# Mutating a minibinder against a MarR family regulator

The target was a MarR family transcriptional regulator from Hyphomicrobiales.

Target sequence: MADEPQICSCAALRQATRHVSRLYDEALAPLGLSLNQYSILAKLSRFGPHTVQALADRLVMDRSTLGHLLRPLERAGWIKIGVSPSDKRQRVISLTPSGSQLMQEAQPLWARAEQRFQSLFGEDNVRMLQTVMKQVIEMDLTRA

Starting binder sequence: DDERLAAAFRRFRRFYRYFGAYFNDYFDEYAEGPDDDLDDRIDRLFDRLAARLGLENPRDRFLLYRFLAFLFYLRLRQ

The two are predicted to dock like this:
């Protein structure tokens, strides 16, 4: 609308995320995975075991939300949550062989969604979007 | 009643094939919700229903947990 005063920046990010995520969720639907759950498995597949805090930090996610997303993955047997050998107060999340097998099926489905997004929005626009989003994530929210 | 929940899960599993992305939105809202003792209640019910249904397949177990979380999410919205 030409006379709309100002849209909330946070709401715009949430709307864009919800809209685009459906493309990936639909691609992953044959496996029953959400994009968030695919992202958890993908980080474990690429970077190996994580403490809960390290994985939460990598996903830019609070521990409570991550904990809720992890439970069905653990109950399915796709991840294992154990005790850290270096600090027994910490939990370490790792991908199981069954989870690795799932990722072999999931990664091509995700890749098709990513290719579709690149095609629809444009590769240059996607690159610009990723650059800007990295800047947003790196912004220090505690700075006066 | 566990028998009614098991029947409801079988219907949910059938529909999940057609509406999985929609239910992913609901699960994401559940995951962002308050952390409380609901997780323990879901876990206990999961153990009972998984045993009753004989669920050993990872995808069926994954879906059962999401079904139960969805039901508790709906109750929180009342």

All structures and binding changes described here were computed predictions, not measurements.

1. With histidine in place of Phe46, in the binder's third helix, predicted binding fell below that of the starting design, the current lead. Phenylalanine had rested against the target's Arg75. Histidine kept that contact and added a hydrogen bond to it, while binder Ala21 lost touch with target Asp25. The contacts did not readily explain the decline, but an extra hydrogen bond was evidently no guarantee of progress.

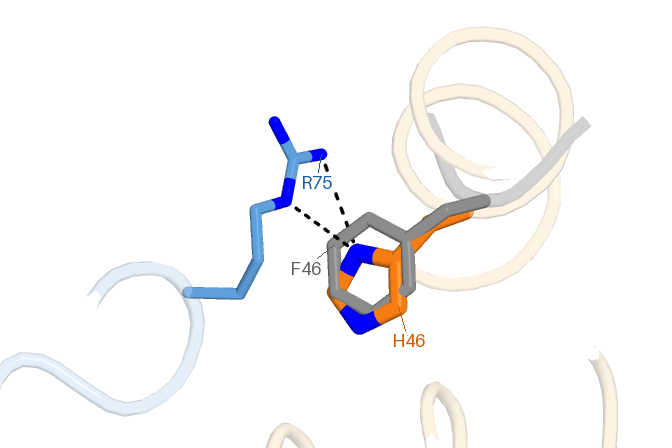
Histidine in place of Phe46 beside target Arg75, with the old side chain in gray, the new one in orange and the target in blue. Each close-up shows one of several predicted models, with close polar atoms joined by dashes; the discussion ignores those that don't recur across predictions.

2. With leucine in place of Phe27, in the second helix, the design ranked below the current lead in predicted binding. The phenylalanine ring had lain against the target's Leu69 and Pro72. The variant could not be placed reliably on the target, so its contacts were unknown, though the smaller leucine may have covered this nonpolar patch less well.

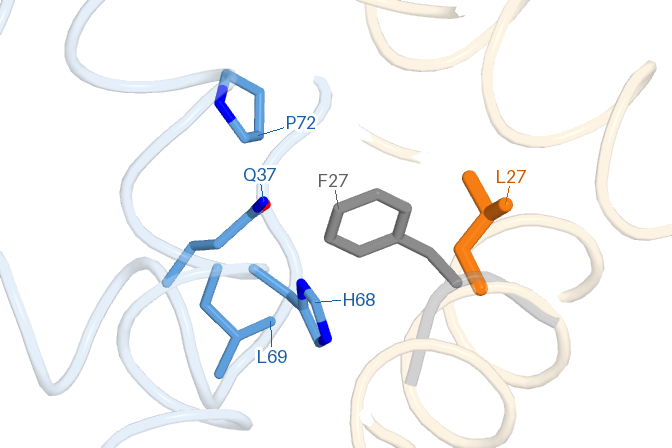
Leucine in place of Phe27, with target Gln37, His68, Leu69 and Pro72.

3. Glutamate in place of Arg61, in the binder's fourth helix, lowered predicted binding. Arginine had donated a hydrogen bond to the backbone of target Arg75. Glutamate, whose charged side chain cannot donate one, only grazed target Arg75 and Ala76. Hydrogen bonds from binder Tyr16 and Ala31 also disappeared, although Arg66 gained one, so the cost may have extended beyond the mutated site.

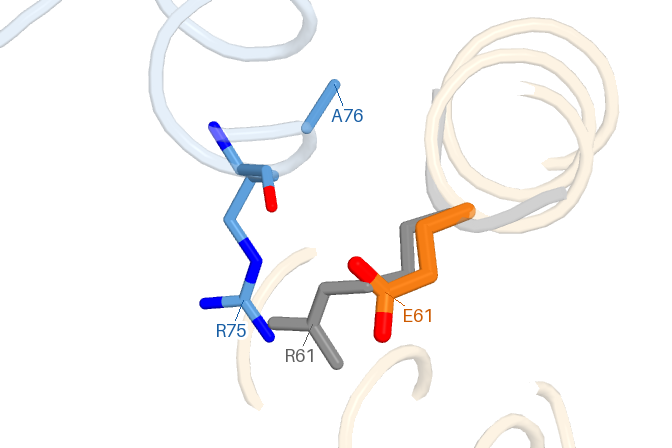
Glutamate in place of Arg61, with target Arg75 and Ala76.

4. With leucine in place of Ala31, in the second helix, the binder was expected to bind less tightly. Alanine had touched target Leu69 and made a backbone hydrogen bond with target His68. Leucine touched both residues but lost the bond, and binder Phe27 came away from target Leu69 and Pro72. The larger side chain probably crowded its aromatic neighbor.

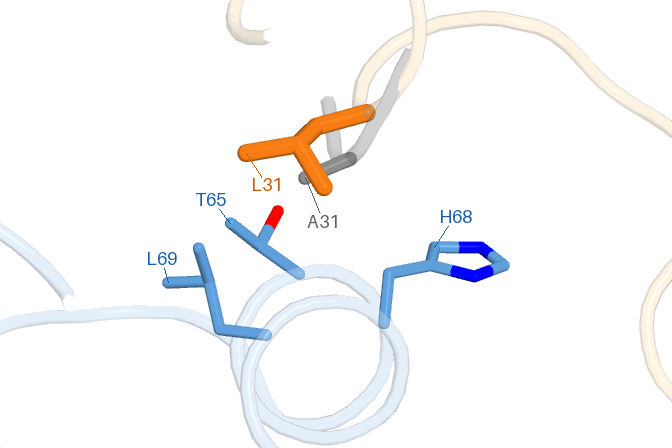
Leucine in place of Ala31, with target Thr65, His68 and Leu69.

5. Alanine in place of Arg66, in the binder's fourth helix, was a predicted downgrade to binding. Arginine had reached across to form a hydrogen bond with target Gln37, whereas alanine made no consistent contact with the target. A methyl group has neither the length nor the polar atoms for that job, which probably accounted for the loss.

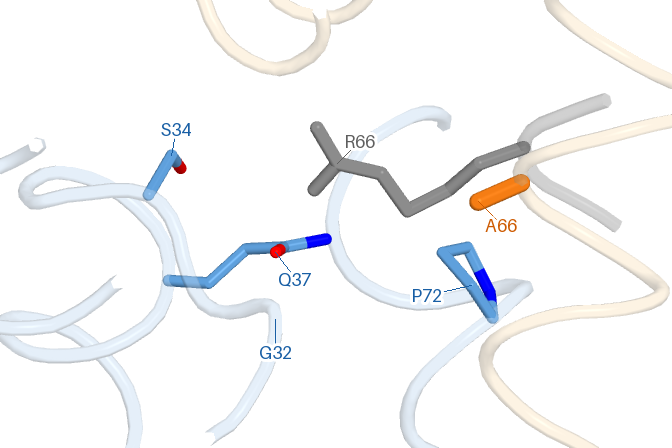
Alanine in place of Arg66, with target Gly32, Ser34, Gln37 and Pro72.

6. The computed affinity with leucine in place of the binder's Phe46 trailed that of the current lead. Leucine only brushed target Arg75, and despite new polar contacts elsewhere, binder Ala31 and Arg61 lost their hydrogen bonds and Phe27 left target Pro72. Together with the histidine step, this suggested that the position suited a large, nonpolar ring, which offers arginine a broad face to lie against.

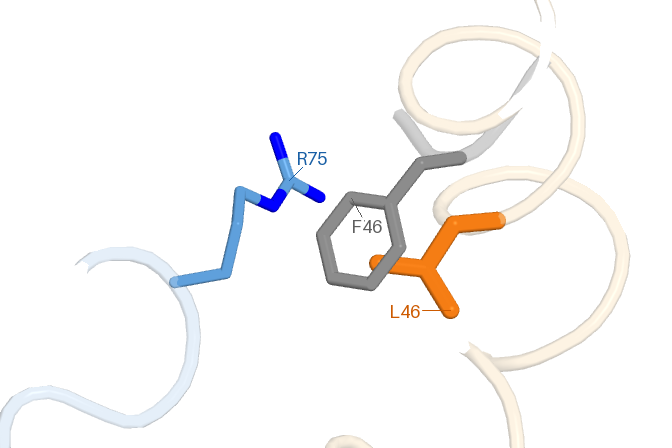
Leucine in place of Phe46, with target Arg75.

7. With aspartate in place of the binder's Arg61, predicted binding was sharply reduced. No dependable arrangement of the complex emerged, so there were no new contacts to interpret. Like glutamate, aspartate reversed the charge and removed the donor for the hydrogen bond to the backbone of target Arg75. Why it fared worse than glutamate remained unclear.

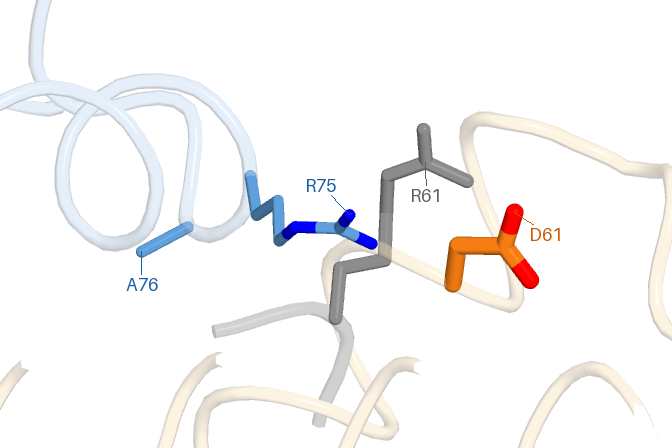
Aspartate in place of Arg61, with target Arg75 and Ala76.

8. With lysine in place of Asp35, in a binder loop, the design ranked alongside the current lead in predicted binding. Aspartate had only skimmed target His68, while the longer lysine settled against it. Elsewhere, binder Tyr16 lost its hydrogen bond to the backbone of target Gly32. The loop position seemed to tolerate either charge, and the mutation was not kept.

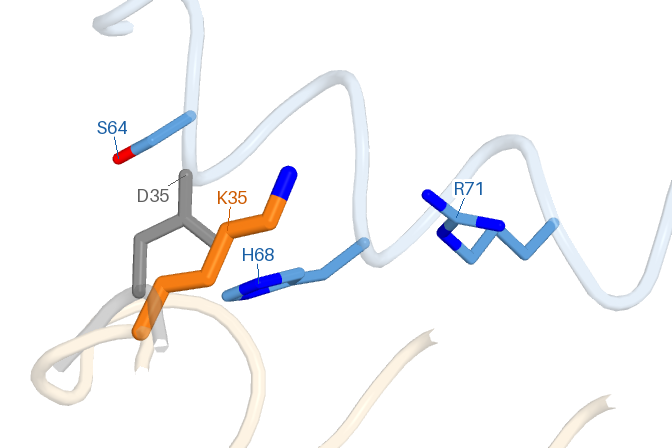
Lysine in place of Asp35, with target Ser64, His68 and Arg71.

9. Phenylalanine in place of the binder's Arg61 lowered predicted binding greatly, and the variant's position on the target was uncertain. Because phenylalanine is uncharged, added negative charge could not explain all the losses at this site. All three replacements lacked arginine's positive charge and its ability to donate a hydrogen bond to the backbone of target Arg75, and either could have mattered.

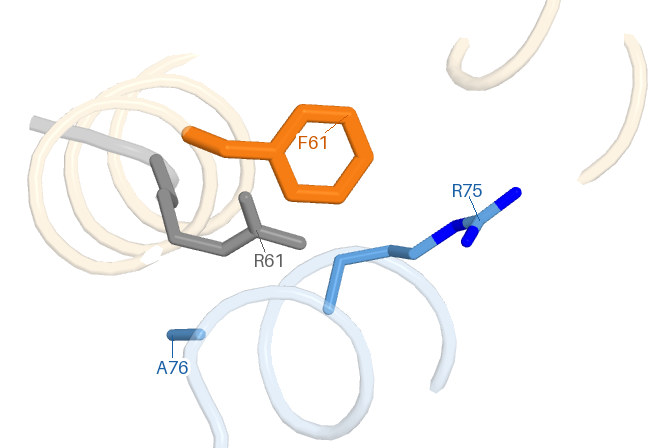
Phenylalanine in place of Arg61, overlaid on the earlier design's pose, with target Arg75 and Ala76.

10. With proline in place of Gly20, in the second helix, the binder was expected to bind far more tightly. Glycine had made no lasting contact, but the proline ring nestled against target Asp25, Glu26 and Ala29. Binder Arg66 gained a hydrogen bond to the backbone of target Gly32, while binder Ala21 left target Asp25. Proline probably helped by supplying contact surface, and perhaps by stiffening a backbone that glycine had left flexible. This design became the current lead.

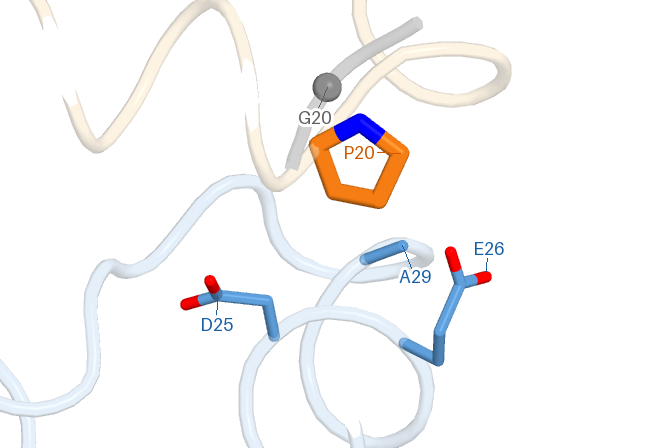
Proline in place of Gly20, with target Asp25, Glu26 and Ala29.

11. Valine in place of Asp39, in the binder's third helix, amounted to a downgrade in modelled binding from the new lead. Aspartate had formed a hydrogen bond with target His68. Valine, with no polar atoms in its side chain, made only glancing contact with target His68 and Arg71. It apparently gave up a useful bond and offered little packing in return.

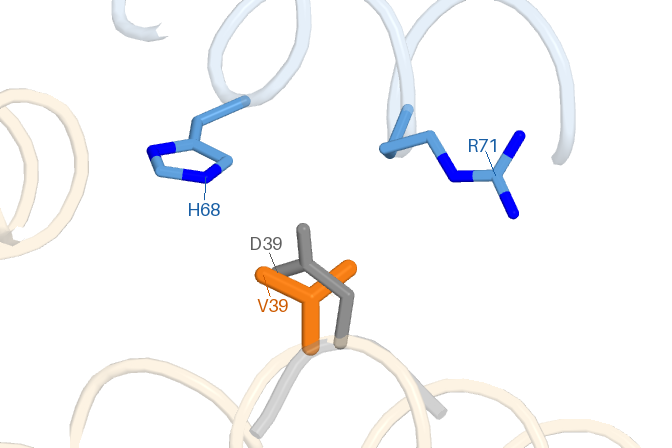
Valine in place of Asp39, with target His68 and Arg71.

12. The predicted affinity with histidine in place of Ala21, in the binder's second helix, roughly equalled that of the current lead. Both side chains leaned on target Arg22, and no other contacts changed. The flat ring seemed to fit without adding anything useful, so alanine stayed.

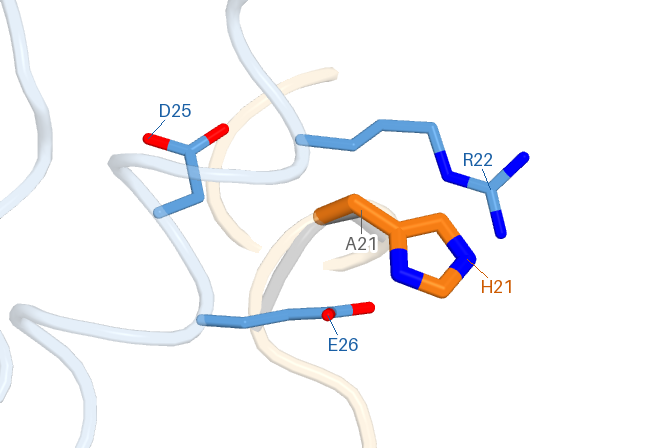
Histidine in place of Ala21, with target Arg22, Asp25 and Glu26.

13. With isoleucine in place of the binder's Ala21, computed binding dropped steeply. Isoleucine kept the contact with target Arg22 and reached Glu26, but binder Pro20 lost its hold on target Asp25 and Glu26, and binder Asn24 lost its hydrogen bond to target Asp25. Since histidine had been tolerated, size alone was an unlikely cause. Isoleucine branches close to the backbone, and that shape may have pushed its neighbors off the target.

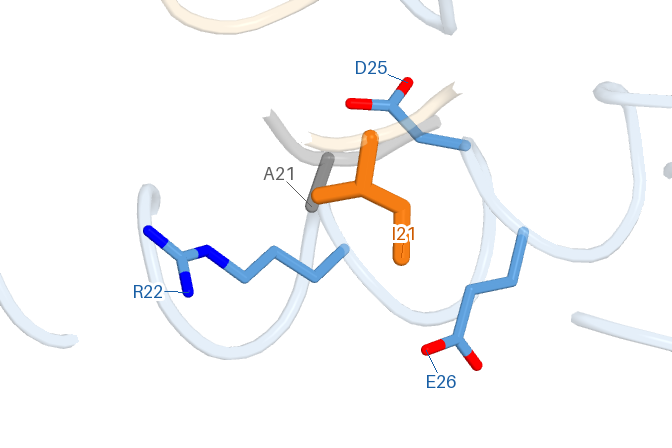
Isoleucine in place of Ala21, with target Arg22, Asp25 and Glu26.

14. With aspartate in place of Asn24, in the binder's second helix, the design ranked far below the current lead in predicted binding. The two side chains are nearly the same shape, and both sat against target Asp25 and Ser34. However, asparagine had donated a hydrogen bond to target Asp25, whereas aspartate set a second negative charge beside it. Trading attraction for repulsion was the likely cause.

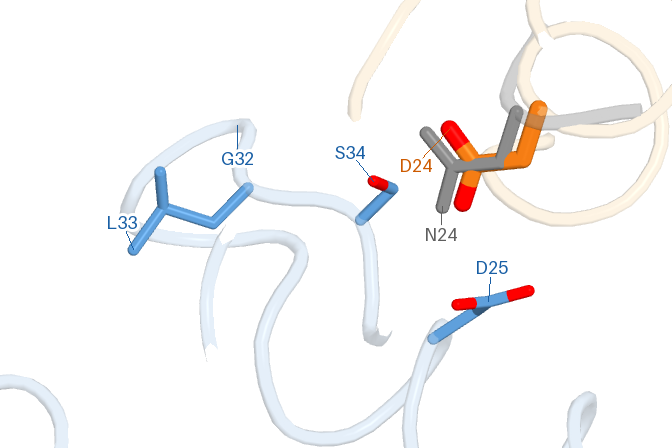
Aspartate in place of Asn24, with target Asp25, Gly32, Leu33 and Ser34.

15. Lysine in place of the binder's Pro20 lowered modelled binding by a wide margin. Lysine still touched target Ala29 and added a hydrogen bond to its backbone, but gave up proline's contacts with target Asp25 and Glu26. Binder Asn24 also separated from target Asp25, and binder Tyr16 lost its packing against target Gly32. As the comparison with glycine had suggested, a compact, rigid ring seemed to seat this region better.

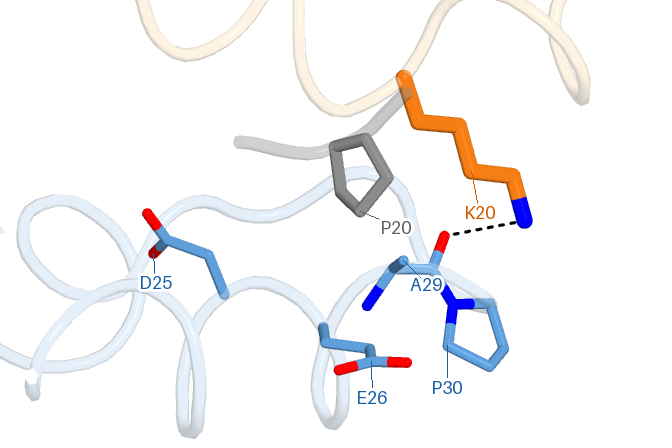
Lysine in place of Pro20, with target Asp25, Glu26, Ala29 and Pro30.

16. With asparagine in place of Phe62, in the fourth helix, the binder was expected to bind more tightly. Phenylalanine had spread across target Gly32, Leu33, Gln37, Pro72, Leu73 and Trp78. Asparagine kept the packing against Trp78 and formed hydrogen bonds with Gln37 and the backbone of Gly32. Binder Tyr16, Arg59 and Arg66 also gained packing against target Ala29, Leu31 and Gln37, respectively. The smaller amide may have satisfied polar groups while letting its neighbors settle closer, and the mutation was kept.

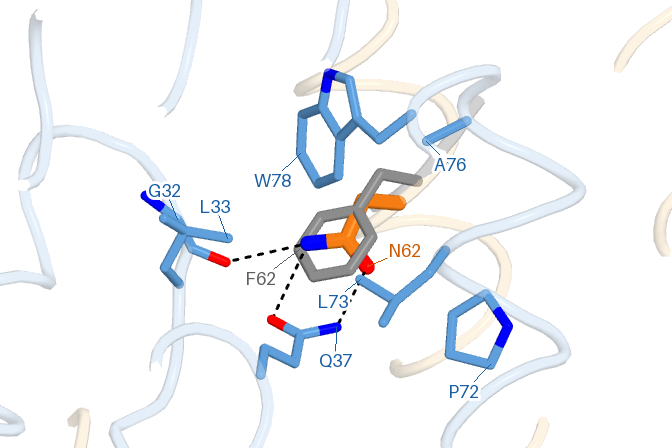
Asparagine in place of Phe62, with target Gly32, Leu33, Gln37, Pro72, Leu73, Ala76 and Trp78.

The best design overall carried proline in place of Gly20 and asparagine in place of Phe62. It was predicted to bind far better than the starting design, with a confidently modelled interface.

Final binder sequence: DDERLAAAFRRFRRFYRYFPAYFNDYFDEYAEGPDDDLDDRIDRLFDRLAARLGLENPRDRNLLYRFLAFLFYLRLRQ

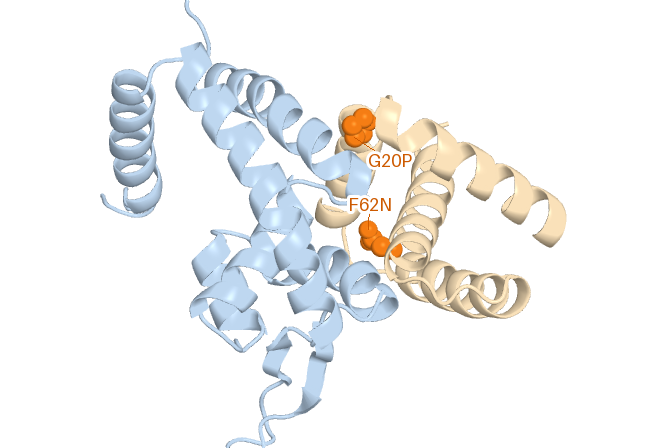
The final complex, with the target in pale blue, the binder in pale orange and the mutated side chains, Pro20 and Asn62, as orange spheres.

Against this target, the predictions favored a second helix with a rigid proline at binder position 20, facing target Asp25, Glu26 and Ala29, and a neutral hydrogen bond donor, asparagine, at binder position 24. Further along the binder, they preferred an aromatic Phe27 against target Leu69 and Pro72, with a small Ala31 beside it. In the third helix, they favored Asp39 as a polar partner for target His68 and the ring of Phe46 against target Arg75. Binder Asp43 and Asp47 formed salt bridges with that same arginine, though no step tested them.

In the binder's fourth helix, the predictions favored well-placed hydrogen bonds: Arg61 to the backbone of target Arg75, and both Asn62 and Arg66 to target Gln37 and the backbone of Gly32. They tolerated lysine at binder position 35 and histidine at 21. They weighed most heavily against aspartate at 24, isoleucine at 21, lysine at 20, and aspartate or phenylalanine at 61, and they repeatedly disfavored side chains that won a new contact while dislodging their neighbors' established ones.